# Tuning a nanobody against an Arc family DNA-binding protein

Target, an Arc family DNA-binding protein from Acinetobacter: MSNNGGNLTIQYNLRWSEEMRDRIAAAAKENTRSMNQEIIARLEESFNNDISDSTLDAVISSFLFGLISKYESQKKAHLALIPKAELYNDENAIKLFTKEAERCDMLVSEIQDILRSFKSSIDSSI

Starting nanobody (numbered sequentially, like the target): EVQLVESGGGTVQPGGSLRLSCEVSGTILGIALAGWDRQAPGKQRELVATIGFFGRTDYADSVKGRFAISRDKDKNTVYLEMNNLKPEDTAVYYCDVLYYRPGEPPGPRSWGQGTQVTVSS

Backbone model:
């Protein structure tokens, strides 16, 4: 049993649920290593910068920004149809396109709330 | 239209410090990923540091503990604080961003003309 340049002479008694113990034991068996090795590997993975923390951050934010951009594009498309509906005096179409544009605004606002909530949670953990 | 302007480069002695700035101008929803690359003469471009929208950072091993990337929460500005500079840090430094605009597809990753950092005695 080795580590990445340190000694495995430090001992700390860890308390955890039976569920967590069973999950780690199953993972250790699947990975063909001891419980201690499995725990250390997962802790090292959590500290490892090879899987880019900023890249994972960017994947999440890019998905949410992409959704915002999509709904703003859809809003623009619905609003662009209103002058044509007005030309034909189609009041039902005007109402529909206005309502769909407002729905897009609501979706954007909800996604922006998610972005703010997630950013606030990360700031608190630092 | 979105534009990037790097600044803050210069010449310093070994052990010195510099602060690079990258200002992203134009109307954007936000910057999902920003970073600094560098290229020394005759060498390949090297990723130095990155920061995500939520503030998670990554660093090249050669600069860990000496460089700090940050971004302004209210502005579209990204910073690289460089401390304990070494001759091997001499390079042109480029700001690199992935940004999103209202109602448009995501912009390509973009970088500016770069800013020269020279570390020599």
């Amino acid at each position: 049993m080795s580590n990445n340049g340190g000694n495995l002479t430090i001992q700390y008694n860890l308390r955890w649920s039976e569920e967590m113990r069973d999950r780690i034991a199953a993972a250790a068996k699947e990975n063909t290593r001891s419980m201690n090795q499995e725990i250390i590997a997962r802790l090292e993975e959590s500290f490892n910068n090879d899987i880019s923390d900023s890249t994972l951050d960017a994947v999440i934010s890019s998905f949410l920004f992409g959704l915002i951009s999509k709904y703003e594009s859809q809003k623009k498309a619905h609003l662009a149809l209103i002058p044509k509906a007005e030309l034909y005096n189609d009041e039902n179409a005007i109402k529909l396109f206005t309502k769909e544009a407002e729905r897009c605004d609501m979706l954007v606002s909800e996604i922006q709330d998610i972005l703010r909530s997630f950013k606030s949670s990360i700031d608190s953990s630092i | 239209e979105v534009q990037l302007v790097e600044s803050g480069g210069g010449t310093v002695q070994p052990g010195g410090s510099l602060r690079l700035s990258c200002e992203v101008s134009g109307t954007i929803l936000g910057i999902a990923l920003a970073g600094w690359d560098r290229q020394a003469p005759g060498k390949q471009r090297e990723l130095v540091a990155t920061i995500g929208f939520f503030g998670r950072t990554d660093y090249a091993d050669s600069v860990k503990g000496r460089f700090a990337i940050s971004r302004d929460k209210d502005k579209n500005t990204v910073y690289l604080e460089m401390n304990n500079l070494k001759p091997e840090d001499t390079a042109v430094y480029y700001c690199d961003v992935l940004y999103y605009r209202p109602g448009e597809p995501p912009g390509p990753r973009s970088w500016g003309q770069g800013t020269q950092v020279t570390v020599s005695s």

All structures and effects on binding described here were computed, and none has been tested experimentally.

## 1. G to Y at position 103

The complex formed with G to Y at position 103 was predicted to be about as tight as the starting one. In the binder's CDR3 loop, G103 had made a backbone hydrogen bond to target E72. Tyrosine packed against E72 but lost that bond, apparently an even trade. The starting sequence remained the working design.

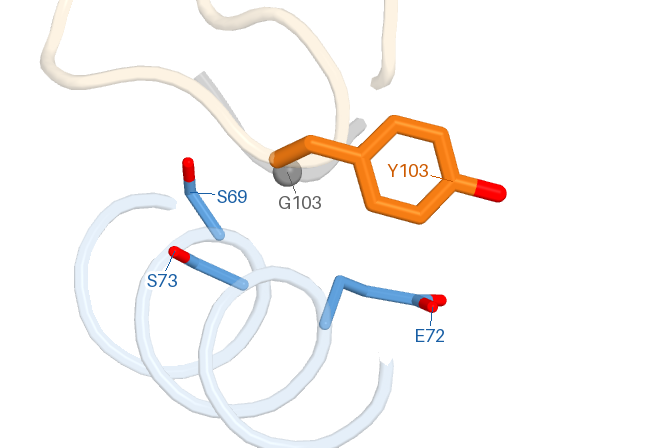
G to Y at position 103 near target S69, E72 and S73, with the old side chain gray, the new one orange and target residues blue. Only one of the repeated predictions is pictured each time, with dashes for its possible hydrogen bonds; the text counts only contacts that most of the models share.

## 2. L to T at position 29, D to N at position 58

With L to T at position 29 and D to N at position 58, the binder was expected to grip the target less well. No reliable pose emerged, leaving only the old contacts as clues. Binder L29, in CDR1, had rested against target F65, I68 and S69, while binder D58, in CDR2, had hydrogen-bonded to target S52, S54 and the nearby backbone. Threonine offers less hydrophobic surface and asparagine lacks the charge, so either could have been responsible. Neither was kept.

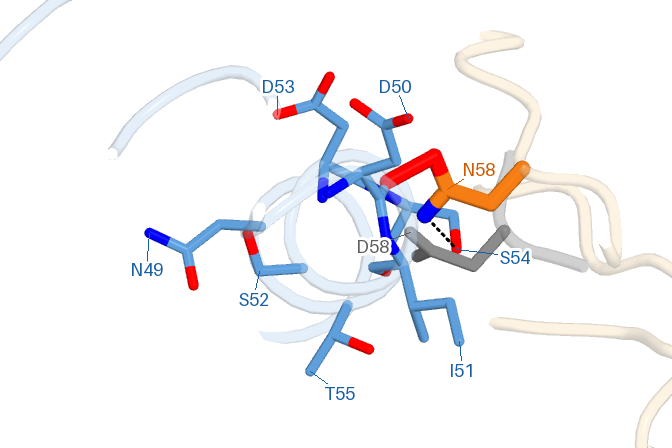
D to N at position 58, beside target S52, D53 and S54.

## 3. F to K at position 54, D to S at position 58, P to H at position 102

Incorporating F to K at position 54, D to S at position 58 and P to H at position 102 sharply reduced predicted affinity. The variant could not be placed with confidence and was dropped. Binder F54 had nestled among target residues including I60, L115 and F118, an unpromising home for charged lysine. Serine may also have been too short to maintain the hydrogen bonds of binder D58. Binder P102 had only grazed target E72.

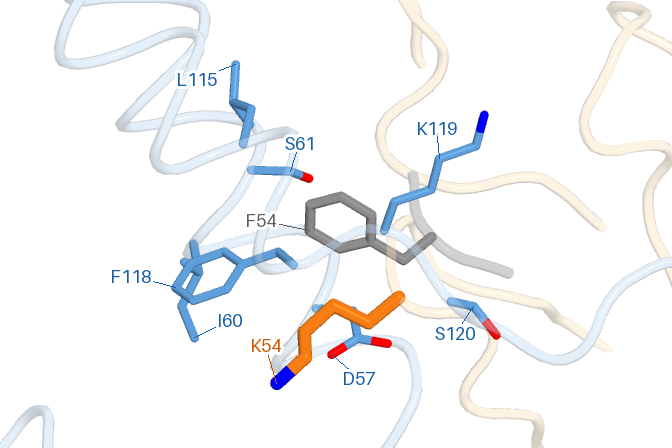
F to K at position 54, among target D57, I60, L115 and F118.

## 4. A to W at position 32, G to L at position 103

Next came A to W at position 32 with G to L at position 103, and the prediction was much weaker binding. The binder's small A32 had sat against target S62, where tryptophan may not have fitted. Since position 103 had already accepted tyrosine, crowding at 32 seemed the likelier cause, though no dependable pose confirmed it. Both were discarded.

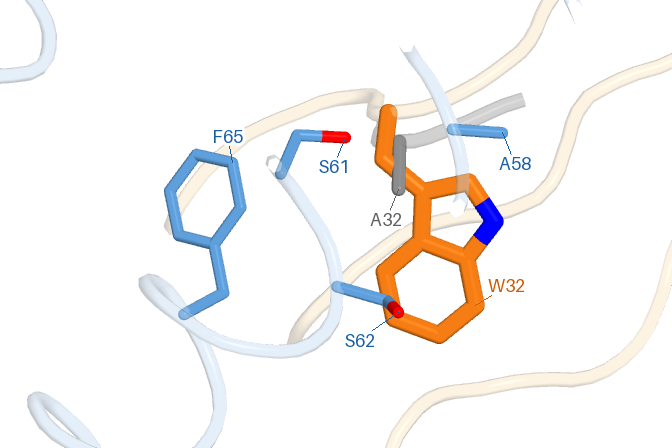
A to W at position 32, facing target A58, S61, S62 and F65.

## 5. T to Q at position 50, F to W at position 53

Set against the working design, the variant with T to Q at position 50 and F to W at position 53 came out ahead in predicted binding. In CDR2, glutamine preserved threonine's hydrogen bond to target S54 and added packing there. Tryptophan covered target S61, F65 and L115 as phenylalanine had, and gained a hydrogen bond to the L115 backbone, something its ring NH allows. Contacts from binder positions 53 and 54 to target K119 disappeared. Either substitution could have supplied the gain, and both entered the working design.

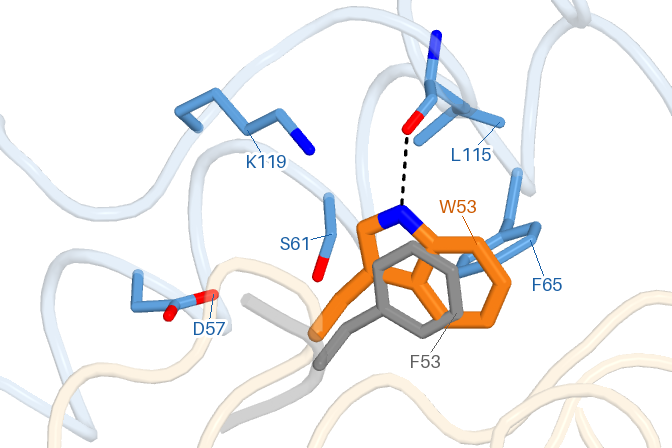
F to W at position 53, against target S61, F65 and L115.

## 6. F to H at position 54

The complex bearing F to H at position 54 was predicted to be far looser, and the working design stood. Binder F54 had packed against target D57, I60, S61, L115 and F118. Histidine is also aromatic, but smaller and more polar, and it yielded no convincing pose. Because this substitution came alone, it was good evidence that the partly hydrophobic patch needed more than just a ring.

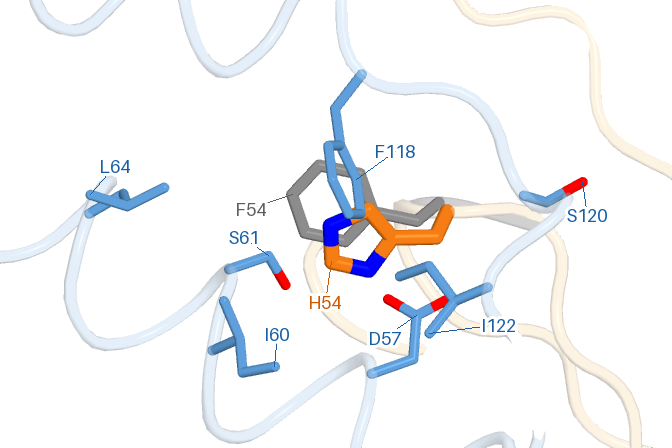
F to H at position 54, overlaid on the earlier design's pose near target D57, I60, S61 and F118.

## 7. R to F at position 101, P to V at position 105

With R to F at position 101 and P to V at position 105, the binder's modeled grip was about the same. Binder residue 101 reached target S69 through a backbone hydrogen bond, which phenylalanine made just as arginine had. Neither proline nor valine at 105 steadily touched the target. These side chains seemed to matter little, and the working design was unchanged.

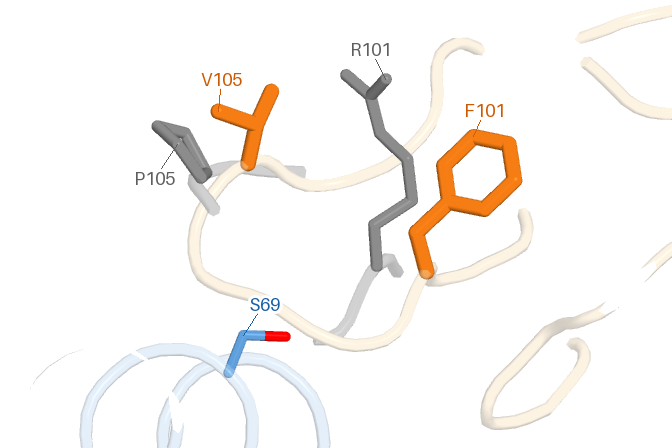
R to F at position 101 and P to V at position 105, shown with target S69.

## 8. G to K at position 52, G to R at position 103

Incorporating G to K at position 52 and G to R at position 103 cut predicted affinity heavily. Binder G52 had lain at the edge of contact with target S54 and D57, possibly leaving no room for lysine. Arginine at 103 might instead have disturbed the backbone bond to target E72. With no trustworthy pose, the causes could not be separated, and neither substitution was retained.

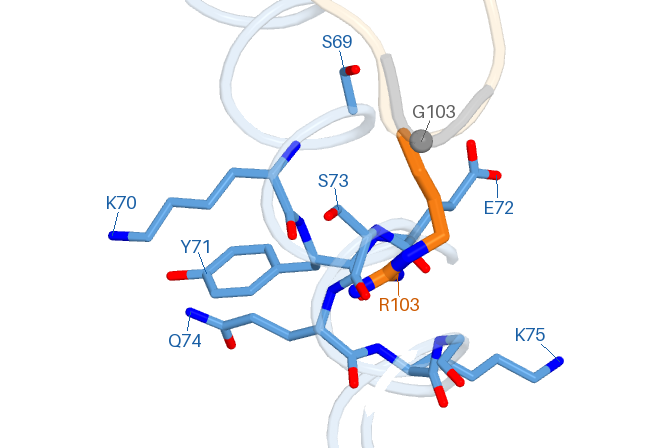
G to R at position 103, overlaid on the earlier design's pose near target S69, E72, S73 and K76.

## 9. W to V at position 53, F to H at position 54

For W to V at position 53 together with F to H at position 54, the computed verdict was much poorer binding. The variant had no well-defined pose and was set aside. Valine could hardly match tryptophan's reach across target S61, F65 and L115, but the histidine had been very costly alone, so valine's own effect remained unknown.

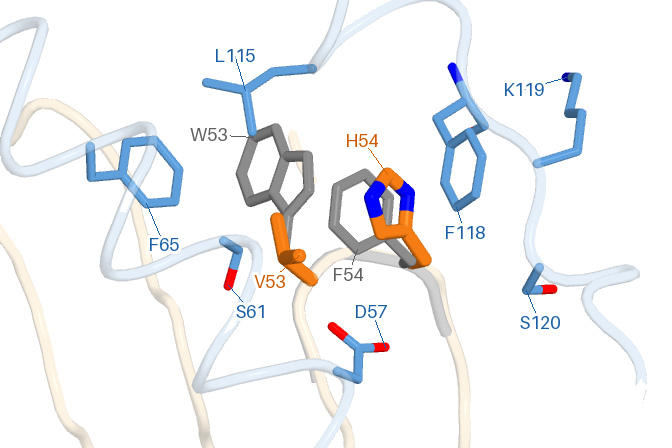
W to V at position 53 and F to H at position 54, overlaid on the earlier design's pose near target S61, F65, L115 and F118.

## 10. P to H at position 102

Compared with the working design, the variant with P to H at position 102 was predicted to bind better. Where proline had only brushed target E72, histidine packed against it and formed a hydrogen bond. Histidine can donate such a bond to a carboxylate, which plausibly explained the gain. It also suggested that variant 3 had suffered from its other substitutions. H102 joined the working design.

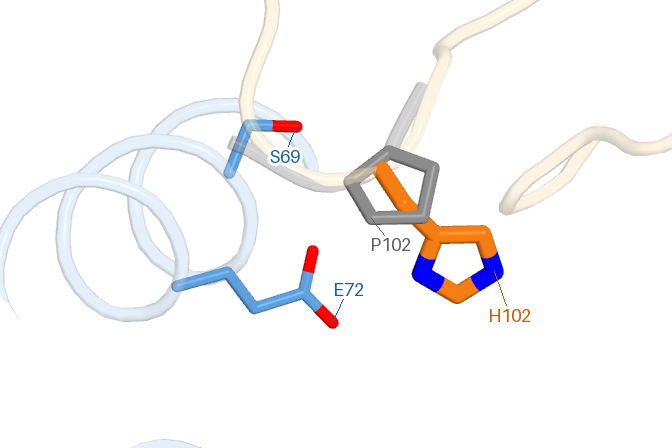
P to H at position 102, beside target S69 and E72.

## 11. G to Y at position 55, Y to T at position 100, G to Y at position 103

The complex with G to Y at position 55, Y to T at position 100 and G to Y at position 103 was predicted to be tighter. Binder Y55 kept its backbone bond to target D57 and added packing on K119, S120 and S121. Binder Y103 made backbone bonds to target S69 and E72 while leaning on E72 and K76. Threonine at 100 still touched target F65 but gave up tyrosine's contacts with S62 and G66.

Smaller shifts included binder F54 leaving target I60 and binder R101 losing its bond to S69. The new tyrosines may have outweighed these losses, although Y103 alone had been neutral earlier and no single substitution could take the credit. All three were carried forward.

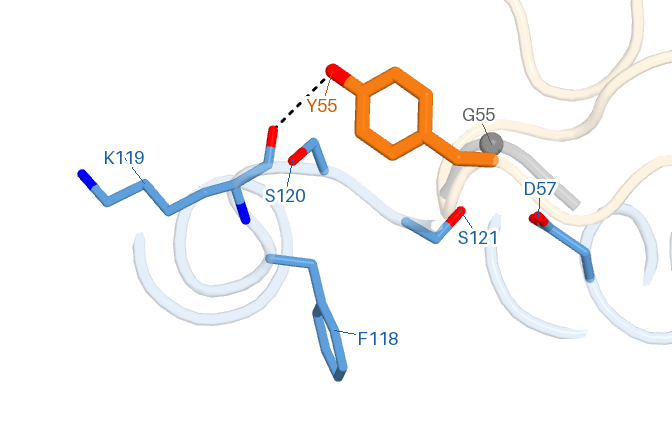
G to Y at position 55, near target D57, K119, S120 and S121.

## 12. G to L at position 30, Y to L at position 55, R to P at position 101

With G to L at position 30, Y to L at position 55 and R to P at position 101, the binder was expected to hold the target far less well. Binder L30 gained packing on target S61 and F65, but L55 lost the contacts with target K119 through S121, and P101 made no steady contact. Binder W53 also lost both its packing and its hydrogen bond at target L115. Perhaps the added bulk at 30, or the rigid proline, had shifted the loops. The working design stayed as it was.

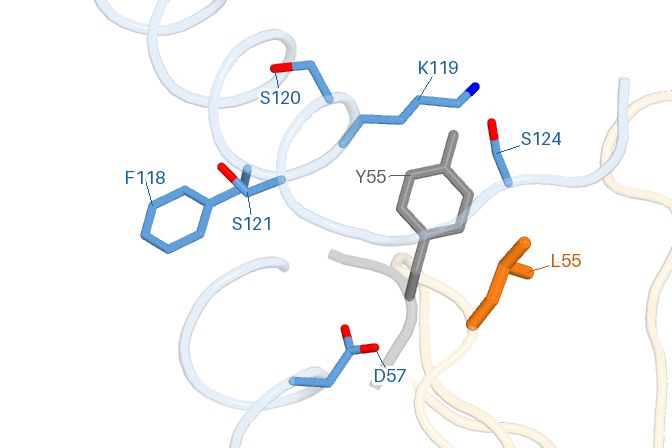
Y to L at position 55, near target D57, K119, S120 and S121.

## 13. L to G at position 29, F to M at position 54

Incorporating L to G at position 29 and F to M at position 54 lowered predicted affinity steeply, leaving no credible pose. Glycine removed the side chain that had covered target F65, I68 and S69. Methionine is hydrophobic, but lacks the flat ring that had met target L115 and F118. Either loss could have mattered, and neither substitution was adopted.

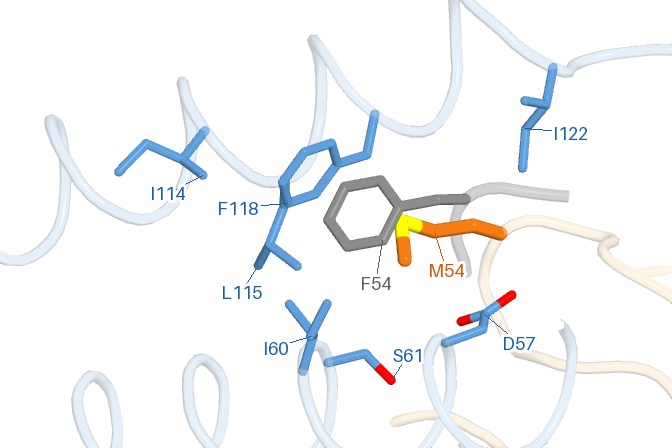
F to M at position 54, among target D57, S61, L115 and F118.

## 14. Y to G at position 55, R to F at position 56

Then came Y to G at position 55 with R to F at position 56, for which predicted binding was essentially unchanged. Glycine gave up the packing on target K119 through S121. Phenylalanine lost arginine's salt bridge to target D53 but added packing on F118. Both positions kept their backbone bonds to target D57. The new contact may have offset the losses, or these side chains may have contributed little. The working design kept Y55 and R56.

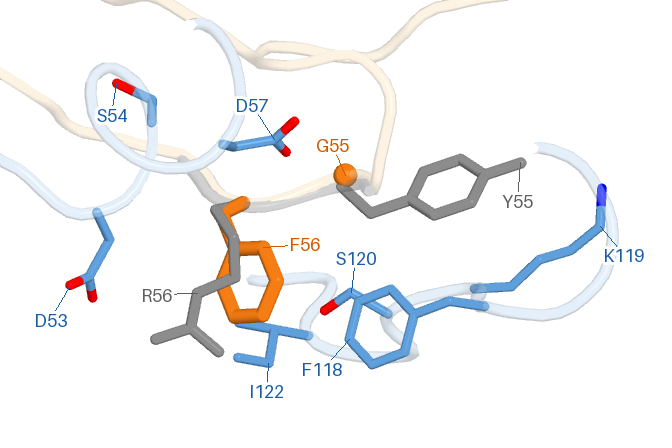
Y to G at position 55 and R to F at position 56, near target D53, D57, F118 and K119.

## 15. G to K at position 52, E to L at position 104

Against the working design, the variant with G to K at position 52 and E to L at position 104 was far inferior in predicted binding, and was dropped. Its pose was uncertain. Binder E104 had bonded to target S69 through its backbone, which leucine could in principle also do. Lysine at 52 had now appeared in two large losses, suggesting, without proving, that this spot was too cramped for it.

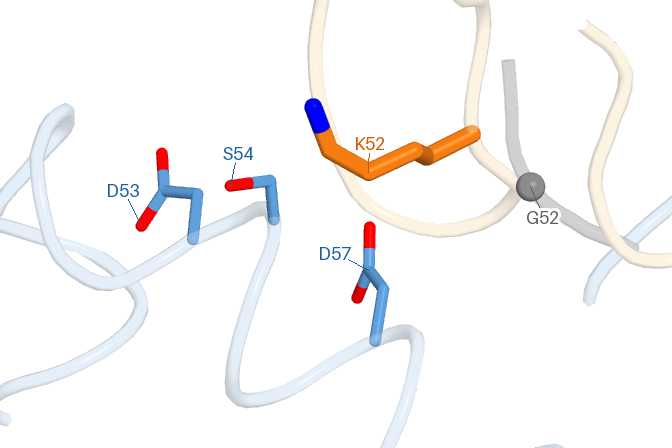
G to K at position 52, near target D53, S54 and D57.

## What the predictions favor

The best design came from variant 11: EVQLVESGGGTVQPGGSLRLSCEVSGTILGIALAGWDRQAPGKQRELVAQIGWFYRTDYADSVKGRFAISRDKDKNTVYLEMNNLKPEDTAVYYCDVLYTRHYEPPGPRSWGQGTQVTVSS

It differed from the start by Q50, W53, Y55, T100, H102 and Y103. Its predicted binding was far better, with moderate confidence in the modeled interface.

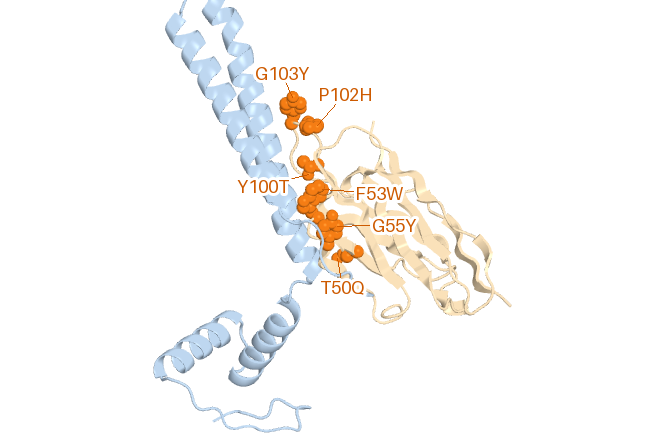
The final complex, with the target pale blue, the binder pale orange and side chains that differ from the start as orange spheres.

The predictions favored large, hydrophobic aromatics at the center of CDR2: W53 across target S61, F65 and L115, and F54 against L115 and F118. Every variant that replaced F54 fared much worse, though only histidine was tried alone. Around these rings, binder Q50 and D58 supplied hydrogen bonds near target S54, and the backbone of binder residues 53 to 56 held target D57.

Elsewhere, the models favored hydrophobic L29 against target F65 and I68, and a hydrogen-bonding histidine at 102 facing target E72, the only substitution to improve the prediction by itself. Binder positions 55, 56, 101, 103 and 105 tolerated some changes.

The things to avoid were a polar residue at 54 and, more tentatively because they came only in combinations, bulk at 32 or 52, a smaller side chain at 29, and loss of the aspartate at 58.